Fitting a Helical Minibinder to a Putative Pre-16S rRNA Nuclease

A site that mixes hydrocarbon with charge asks a binder to cover nonpolar side chains without stranding the charged groups beside them. The putative pre-16S rRNA nuclease of Symbiobacterium thermophilum poses this problem, with leucines, valines and alanines lying among acidic and basic residues. Our starting minibinder has 88 residues and meets this surface with all four of its helices and its N-terminal loop.

Target sequence: MRIGGLDVGEKTIGVALSDELGLTAQALEVIRRRSLEQDLARLDEIARHYGVVRWVVGMPRNMNGTYGPRAELTRAFMERLAGHSGLPVEAWDERLSTMAAERVLLEADVSRARRRKVIDKMAAAVILQGYLDARAARPPESFV

Starting binder sequence: SVSGLSRAERMLVILVTAAEIIESGEIEEMDKKFKKYSKLLKELAPGFSEKTIAATFRILASQLKKEGDDKKVKLLKILYKKLIKLIQ

The two are predicted to dock like this:
């Protein structure tokens, strides 16, 4: 049984999975969006293959902390995903602006190719890890 | 400016910076890049805990292990210790 994490963008959906203990997030794939129905069908395939029992969706915010059109689109996606999959779908309301992160990295002179590659791959895992850490009674305290 | 970043945004910045620091797979290049990015890493420290940094590094380590890159996993362990020291 795994928890799935989603970073729903305009052109892509980032997908991450928890381990079976619900402790650590791992990036799985980035779906190139086509149609809502095709997108939902791919998520169903992932859920069946890996045993996903719930979806956690990152809730976008504007830089000033408000909700805008992106949040409304994300809520609509979540409603369709819940209805389509029959799985619990939960919002994770922690802002993750990849543009804000990329701006900081650009100012620090981190390579453009590295920024895009890691950001696209890892955003869903970062969202899911925040959820897992908030849920866990005793999260791991050290990396080593 | 890093002052307005959310926890998730800070984690993502650390992930990308760590990946850049260990990219070559060589200890000497890692040390050079750690020095280059040390100002950024110190600026990220407010609003961090060792727990948040550990979680961030576990995500990256998981990806590197999936790719079979044991060399970079070893470097990442060294980098973690250097980062914890830097922000104390």
């Amino acid at each position: 049984m795994r928890i799935g994490g989603l970073d729903v963008g305009e052109k892509t959906i980032g997908v991450a999975l928890s381990d079976e203990l619900g402790l650590t997030a791992q990036a799985l794939e980035v779906i190139r969006r086509r149609s809502l129905e095709q997108d939902l069908a791919r998520l169903d395939e992932i859920a069946r293959h890996y045993g996903v029992v719930r979806w956690v969706v990152g809730m976008p915010r504007n830089m000033n902390g408000t909700y805008g059109p992106r949040a409304e689109l994300t809520r609509a996606f979540m409603e369709r995903l819940a209805g389509h999959s029959g799985l619990p779908v939960e919002a994770w309301d922690e802002r993750l602006s990849t543009m804000a992160a990329e701006r900081v990295l650009l100012e620090a002179d981190v390579s453009r190719a590295r920024r895009r590659k890691v950001i696209d791959k890892m955003a869903a895992a970062v969202i899911l890890q925040g959820y897992l850490d908030a849920r866990a009674a005793r999260p791991p305290e050290s990396f080593v | 400016s890093v002052s307005g970043l959310s926890r998730a945004e800070r984690m993502l910045v650390i992930l990308v910076t760590a990946a850049e620091i260990i990219e070559s797979g060589e200890i000497e290049e890692m040390d050079k890049k750690f020095k280059k990015y040390s100002k950024l890493l110190k600026e990220l420290a407010p609003g961090f805990s060792e727990k948040t940094i550990a979680a961030t590094f576990r995500i990256l380590a998981s990806q590197l292990k999936k790719e079979g890159d044991d060399k970079k996993v070893k470097l990442l362990k060294i980098l973690y210790k250097k980062l914890i020291k830097l922000i104390q």

Every structure and outcome here is computed, and none is measured in an assay. Each mutant is made from, and compared with, the best design so far, called the working design. Replacements are always in the binder, and when several arrive together their separate effects can only be inferred.

We begin with Ala19Phe/Glu20Leu/Gln63Ile, and the modelled interface deteriorates. In helix 1, Phe19 reaches target Val118 and Met122, which alanine did not pack against. Leu20 keeps the contact with target Val110 but cannot form glutamate's salt bridge to Arg114. In helix 3, Ile63 trades target Lys121 for Ala27. The added hydrocarbon may not repay the lost charge pair, and the starting design stays.

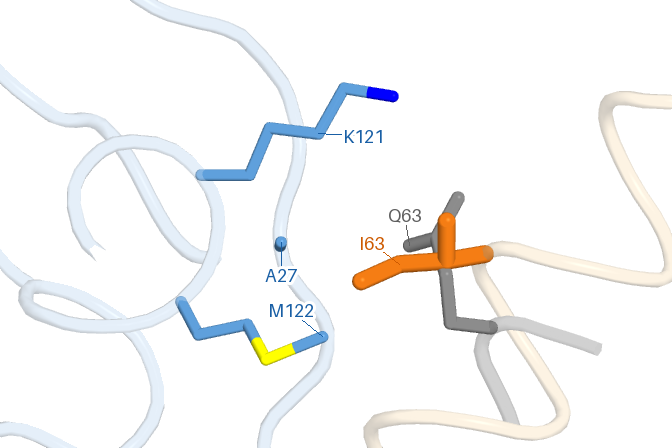
Gln63Ile beside target Ala27, Lys121 and Met122, with the old side chain gray, the new one orange and target residues blue. Only one of the repeated predictions is pictured each time, with dashes for its possible hydrogen bonds; only those that persist from model to model count as bonds in the text.

Ala8Tyr/Ala54Met/Leu76Arg also makes the modelled interface worse. Ala8, early in helix 1, lies against target Glu94 and Leu96 and hydrogen-bonds to Glu94 through its backbone. Tyrosine extends to Val126 and Gly130 but loses that bond. Met54 in helix 3 and Arg76 in helix 4 both let go of Phe143 in the target's tail, so there are several possible causes.

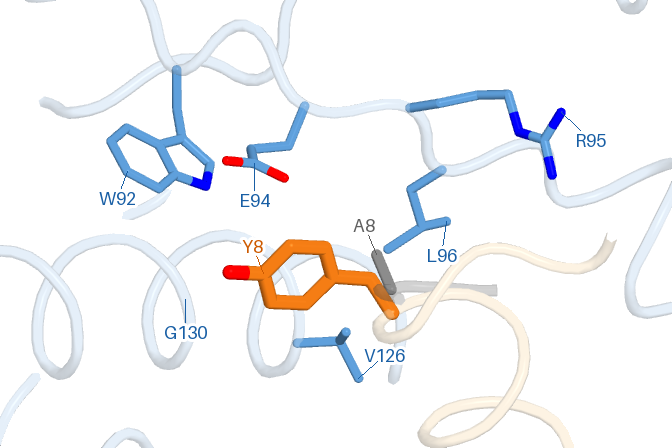
Ala8Tyr with target Glu94, Leu96, Val126 and Gly130.

With Thr17Phe/Tyr37Glu/Glu67Gln, the modelled interface deteriorates sharply. Phe17 gains packing against target Leu105, Ala108 and Val110. However, Tyr37 in helix 2 had covered Val110 and hydrogen-bonded to the backbone of target Asp109, and glutamate does neither. Its charge may also be unwelcome near that aspartate. The salt bridges from binder Lys36 to Asp109 and from position 67 to target Lys121 disappear too.

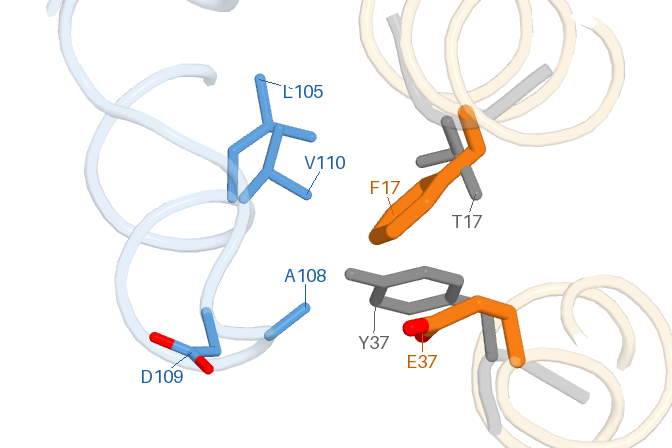
Thr17Phe and Tyr37Glu near target Leu105, Ala108, Asp109 and Val110.

Leu5His/Leu12Tyr/Glu20Asp/Lys36Ile brings a large deterioration, and the binder can no longer be placed reliably. In the working design, Leu5 covers target Ala100 and Val104, Leu12 sits among Leu96, Ala101 and Ile119, and Glu20 and Lys36 form salt bridges. A bulky phenol could be hard to fit at position 12, but without a trustworthy structure this remains conjecture.

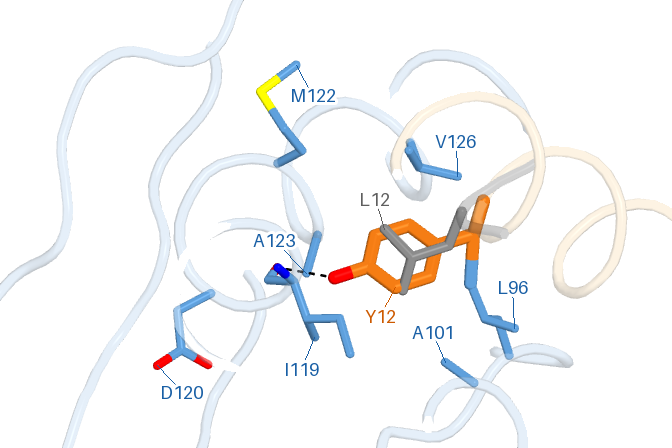
Leu12Tyr with target Leu96, Ala101 and Ile119.

The modelled interface is likewise much poorer for Ala8Ile/Glu9Asp/Lys66Ala/Lys77Ala. Aspartate, one methylene shorter than Glu9, keeps the hydrogen bond to the backbone of target Ser97 but loses the salt bridge to Arg95. Ile8 gives up the backbone bond to target Glu94, while the new alanines release target Ala27 and Phe143. Weaker anchoring at the start of helix 1 is a plausible contributor.

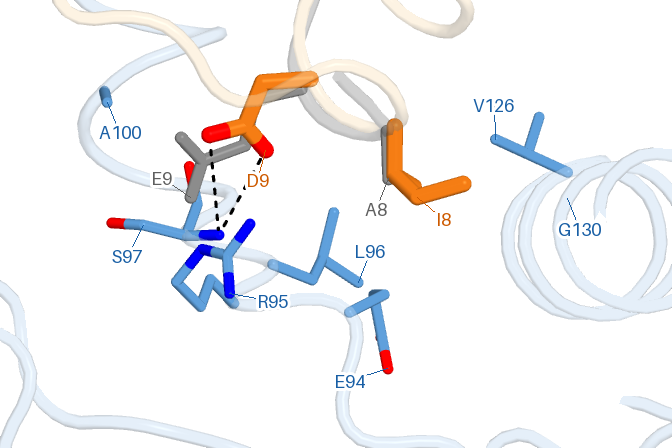
Glu9Asp and Ala8Ile beside target Glu94, Arg95, Leu96 and Ser97.

Under Glu20Asp/Lys77Trp, the modelled interface deteriorates. Asp20 rests against target Val110 and Ser111 but forms no salt bridge with Arg114, suggesting that reach matters as well as charge. Trp77, despite its size, fails to keep lysine's contact with target Phe143 and may share the blame.

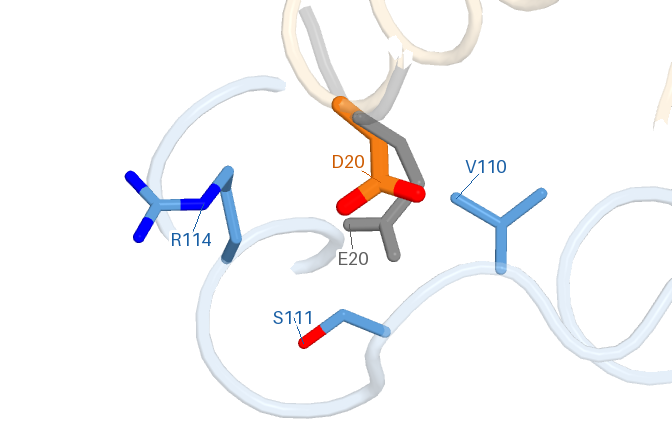
Glu20Asp with target Val110, Ser111 and Arg114.

Ser1Lys/Leu12Val/Glu23Leu/Leu76Phe causes a steep decline in the modelled interface. The shorter Val12 retains target Leu96 and Ile119 but exchanges Ala101 for Val126, perhaps filling this hydrophobic patch less well. Lys1 loses the backbone hydrogen bond to target Glu107, Leu23 cannot pair with Arg114, and Phe76 leaves Phe143. The starting design still leads.

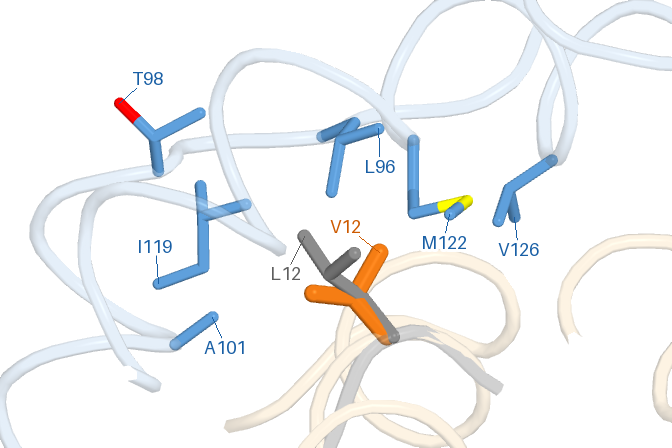
Leu12Val among target Leu96, Ala101, Ile119 and Val126.

Next comes Val16Ala/Lys72Gly, and the modelled interface improves. Val16, midway along helix 1, touched target Leu105, Arg114, Arg115 and Val118, whereas alanine keeps only the leucine and valine. Its binder neighbours gain contacts: Leu12 with target Ala123, Leu15 with Val118, and Ala19 with Arg114. A smaller side chain may let the helix settle closer. Position 72 has no lasting target contact in either form, though an indirect effect is possible. Both replacements enter the working design.

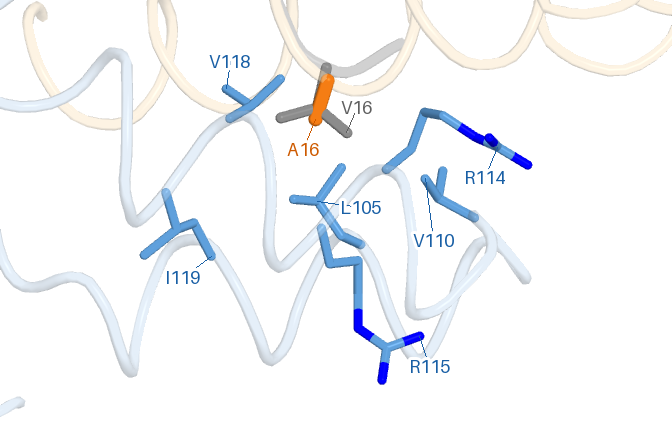
Val16Ala facing target Leu105, Arg114, Arg115 and Val118.

Leu5Trp/Val13Met makes the modelled interface much worse. Both side chains grow, yet both cover less of the target. Trp5, in the N-terminal loop, keeps Ala100 but loses Val104, and Met13 keeps Val104 but loses Ala101 and Leu105. Binder Leu12 also parts from Ala101. This face of the target helix seems to suit compact side chains.

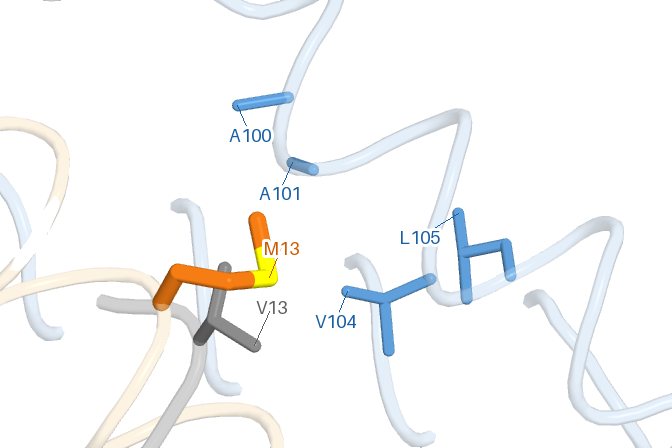
Val13Met against target Ala100, Ala101, Val104 and Leu105.

For Leu15Ile/Thr17Val/Gln63Tyr, the modelled interface improves. Gln63 was packing only on target Met122, while tyrosine also reaches Lys117 and Lys121. An aromatic ring can lie along the hydrocarbon stems of lysines and leave their charges in water, which makes it a likely contributor. Ile15 retains target Val118 but loses Met122, and Val17, like threonine, only grazes Leu105 and Val110. All three replacements are carried forward.

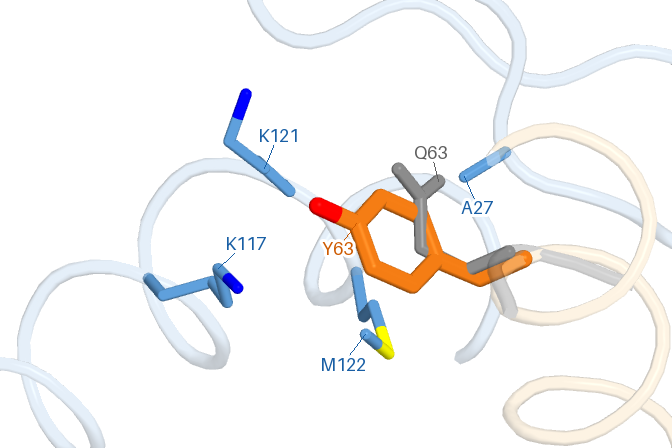
Gln63Tyr with target Lys117, Lys121 and Met122.

Ala8Leu/Glu9Leu/Lys66Met sets the modelled interface far back. Leu9 can supply neither the salt bridge to target Arg95 nor the hydrogen bond to the Ser97 backbone. Leu8 shifts from target Leu96 to Val126, and Met66 loses lysine's hydrogen bonds to the backbone of Ala27 and Leu28. Hydrocarbon appears to be a poor substitute where the target offers polar partners.

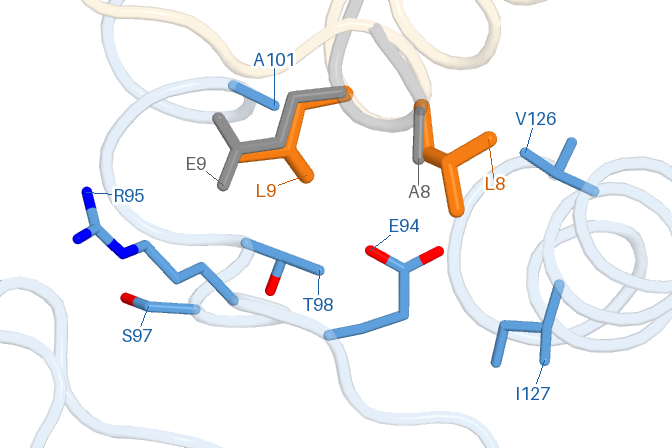
Glu9Leu and Ala8Leu near target Glu94, Arg95, Ser97 and Val126.

The modelled interface deteriorates with Gly4Lys/Ala19Lys/Glu20Pro. Lys4 preserves the backbone bond to target Arg95. Lys19, however, brings a positive charge toward target Arg114 and loses alanine's packing there. Pro20 touches that arginine but gives up the salt bridge and the Val110 contact, and proline may distort helix 1. Binder Tyr37 also loses its hydrogen bonds to the target backbone.

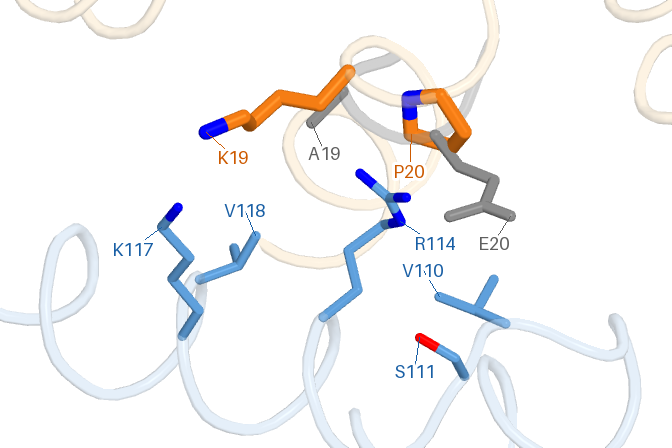
Glu20Pro and Ala19Lys with target Val110, Ser111 and Arg114.

Ser6Phe/Ala8Val/Glu9Gln/Glu23Arg gives a poorer modelled interface as well. Phe6 gains target Met63 but loses serine's hydrogen bond to the Arg95 backbone, and Val8 adds a contact with Val126. Gln9 still bonds to target Ser97 but lacks the charge to pair with Arg95. Arg23 places a like charge beside target Arg114, whose salt bridge with binder Glu20 disappears. Pairing probably suffers at both arginines.

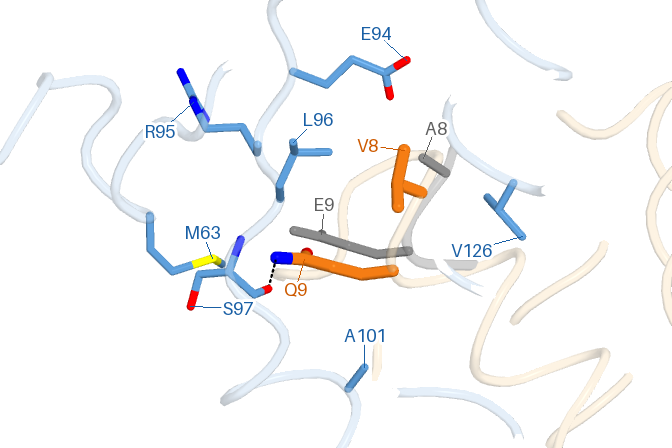
Glu9Gln and Ala8Val near target Met63, Arg95, Ser97 and Val126.

With Ser3Glu/Met11Gln/Lys51Arg/Arg58Asn, the modelled interface improves, although the contacts do little to explain why. Glu3 stays clear of the target, and Gln11 packs on Val126 as methionine did. Arg51 merely brushes target Leu23 and Asp133, and Asn58 loosens a contact with Thr24. Elsewhere, the binder's Ser1 backbone gains a hydrogen bond to target Glu107, and Glu20 gains one to the Ser111 backbone. This mutant becomes the working design.

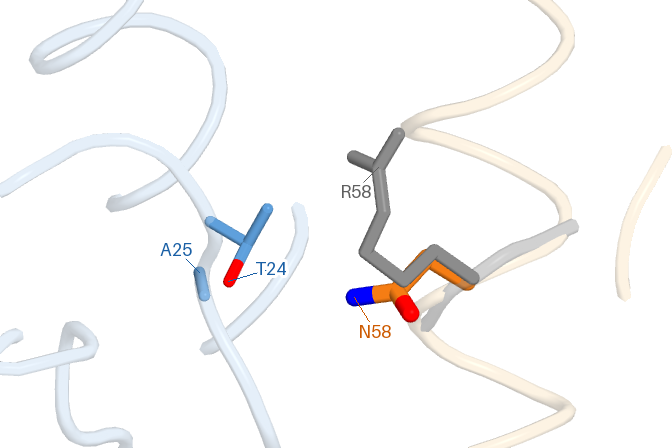
Arg58Asn beside target Thr24 and Ala25.

After Ala19Ile/Glu20Gln/Leu40Tyr, the modelled interface deteriorates. Ile19 touches target Arg114 as alanine did, and Tyr40 in helix 2 gains packing on Val104 and Ala108 and a hydrogen bond to the Glu107 backbone. Against this, Gln20 loses both the Arg114 salt bridge and the hydrogen bonds to Ser111, while binder Tyr37 releases Asp109 and Val110. Glutamine has glutamate's length, so charge may be what is missing.

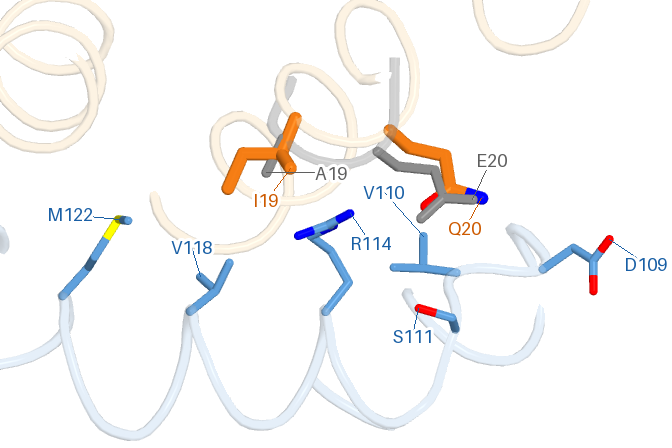
Glu20Gln and Ala19Ile with target Val110, Ser111 and Arg114.

Ala8Ser/Val13Thr/Glu23Ser leaves the modelled interface essentially unchanged. Ser8 retains alanine's contacts and adds a hydrogen bond to target Glu94. Thr13, shaped much like valine, keeps target Val104 and Leu105 but loses Ala101, and Ser23 still touches Arg114. Small gains and losses may cancel, and the working design is retained.

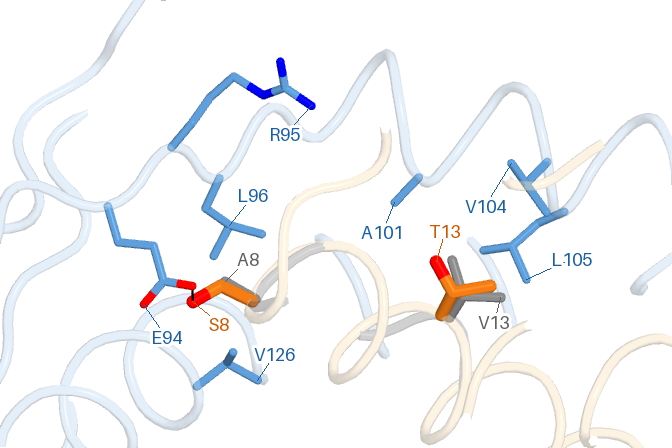
Ala8Ser and Val13Thr with target Glu94, Leu96, Val104 and Leu105.

For Glu3Lys/Ala8Ser/Glu23Ala, the modelled interface holds about level. Position 3 remains out of contact after its charge is reversed, Ser8 again hydrogen-bonds to target Glu94, and Ala23 maintains the packing on Arg114. An acid at position 23 thus seems dispensable in this background. None of these replacements is adopted.

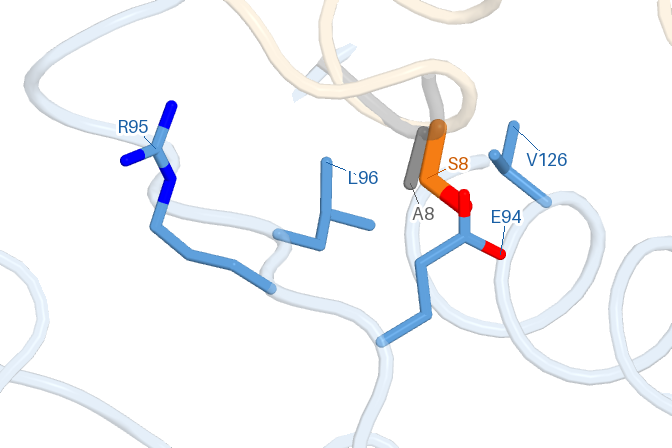
Ala8Ser beside target Glu94, Arg95, Leu96 and Val126.

The best design overall is therefore Ser3Glu/Met11Gln/Leu15Ile/Val16Ala/Thr17Val/Lys51Arg/Arg58Asn/Gln63Tyr/Lys72Gly. Its interface is confidently predicted and, in the model, far better than the starting one.

Final binder sequence: SVEGLSRAERQLVIIAVAAEIIESGEIEEMDKKFKKYSKLLKELAPGFSERTIAATFNILASYLKKEGDDKGVKLLKILYKKLIKLIQ

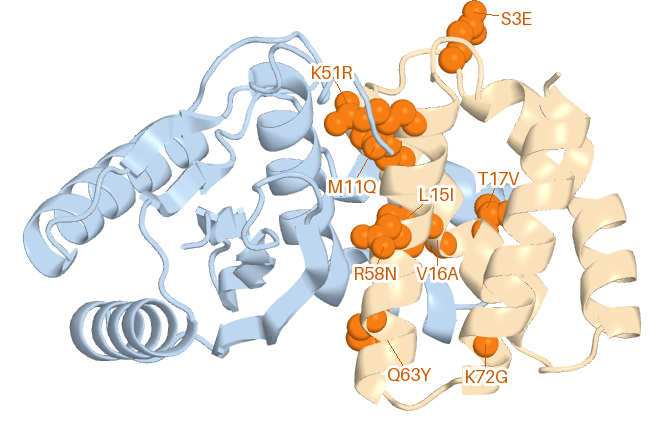
The final complex, with the target pale blue, the binder pale orange and side chains that differ from the start as orange spheres.

For this target, the predictions favor a compact, largely nonpolar face on the binder's N-terminal loop and helix 1. Leu5 and Val13 cover the target helix around Val104, Leu12 meets Val118 and Ile119, and Ala16 fits against Leu105 and Val118. Position 8 suits alanine or serine, and position 19 alanine. In helix 3, Ile59 covers target Met122, Ala125, Val126 and Gln129, while Tyr63 lies against Lys117, Lys121 and Met122. The early contacts with the target's tail are absent from the final model.

Around this core, the predictions favor full-length glutamates at binder positions 9 and 20, paired with target Arg95 and Arg114. They also favor keeping binder Lys36 opposite target Asp109, and Tyr37 hydrogen-bonded to the backbone of Ala108 and Asp109. They argue against shortening or neutralizing either glutamate, adding bulk at positions 5, 8, 13 or 19, resizing Leu12, and placing positive charge near target Arg114. Because every mutant combines replacements, each of these preferences is an inference from the pattern across mutants.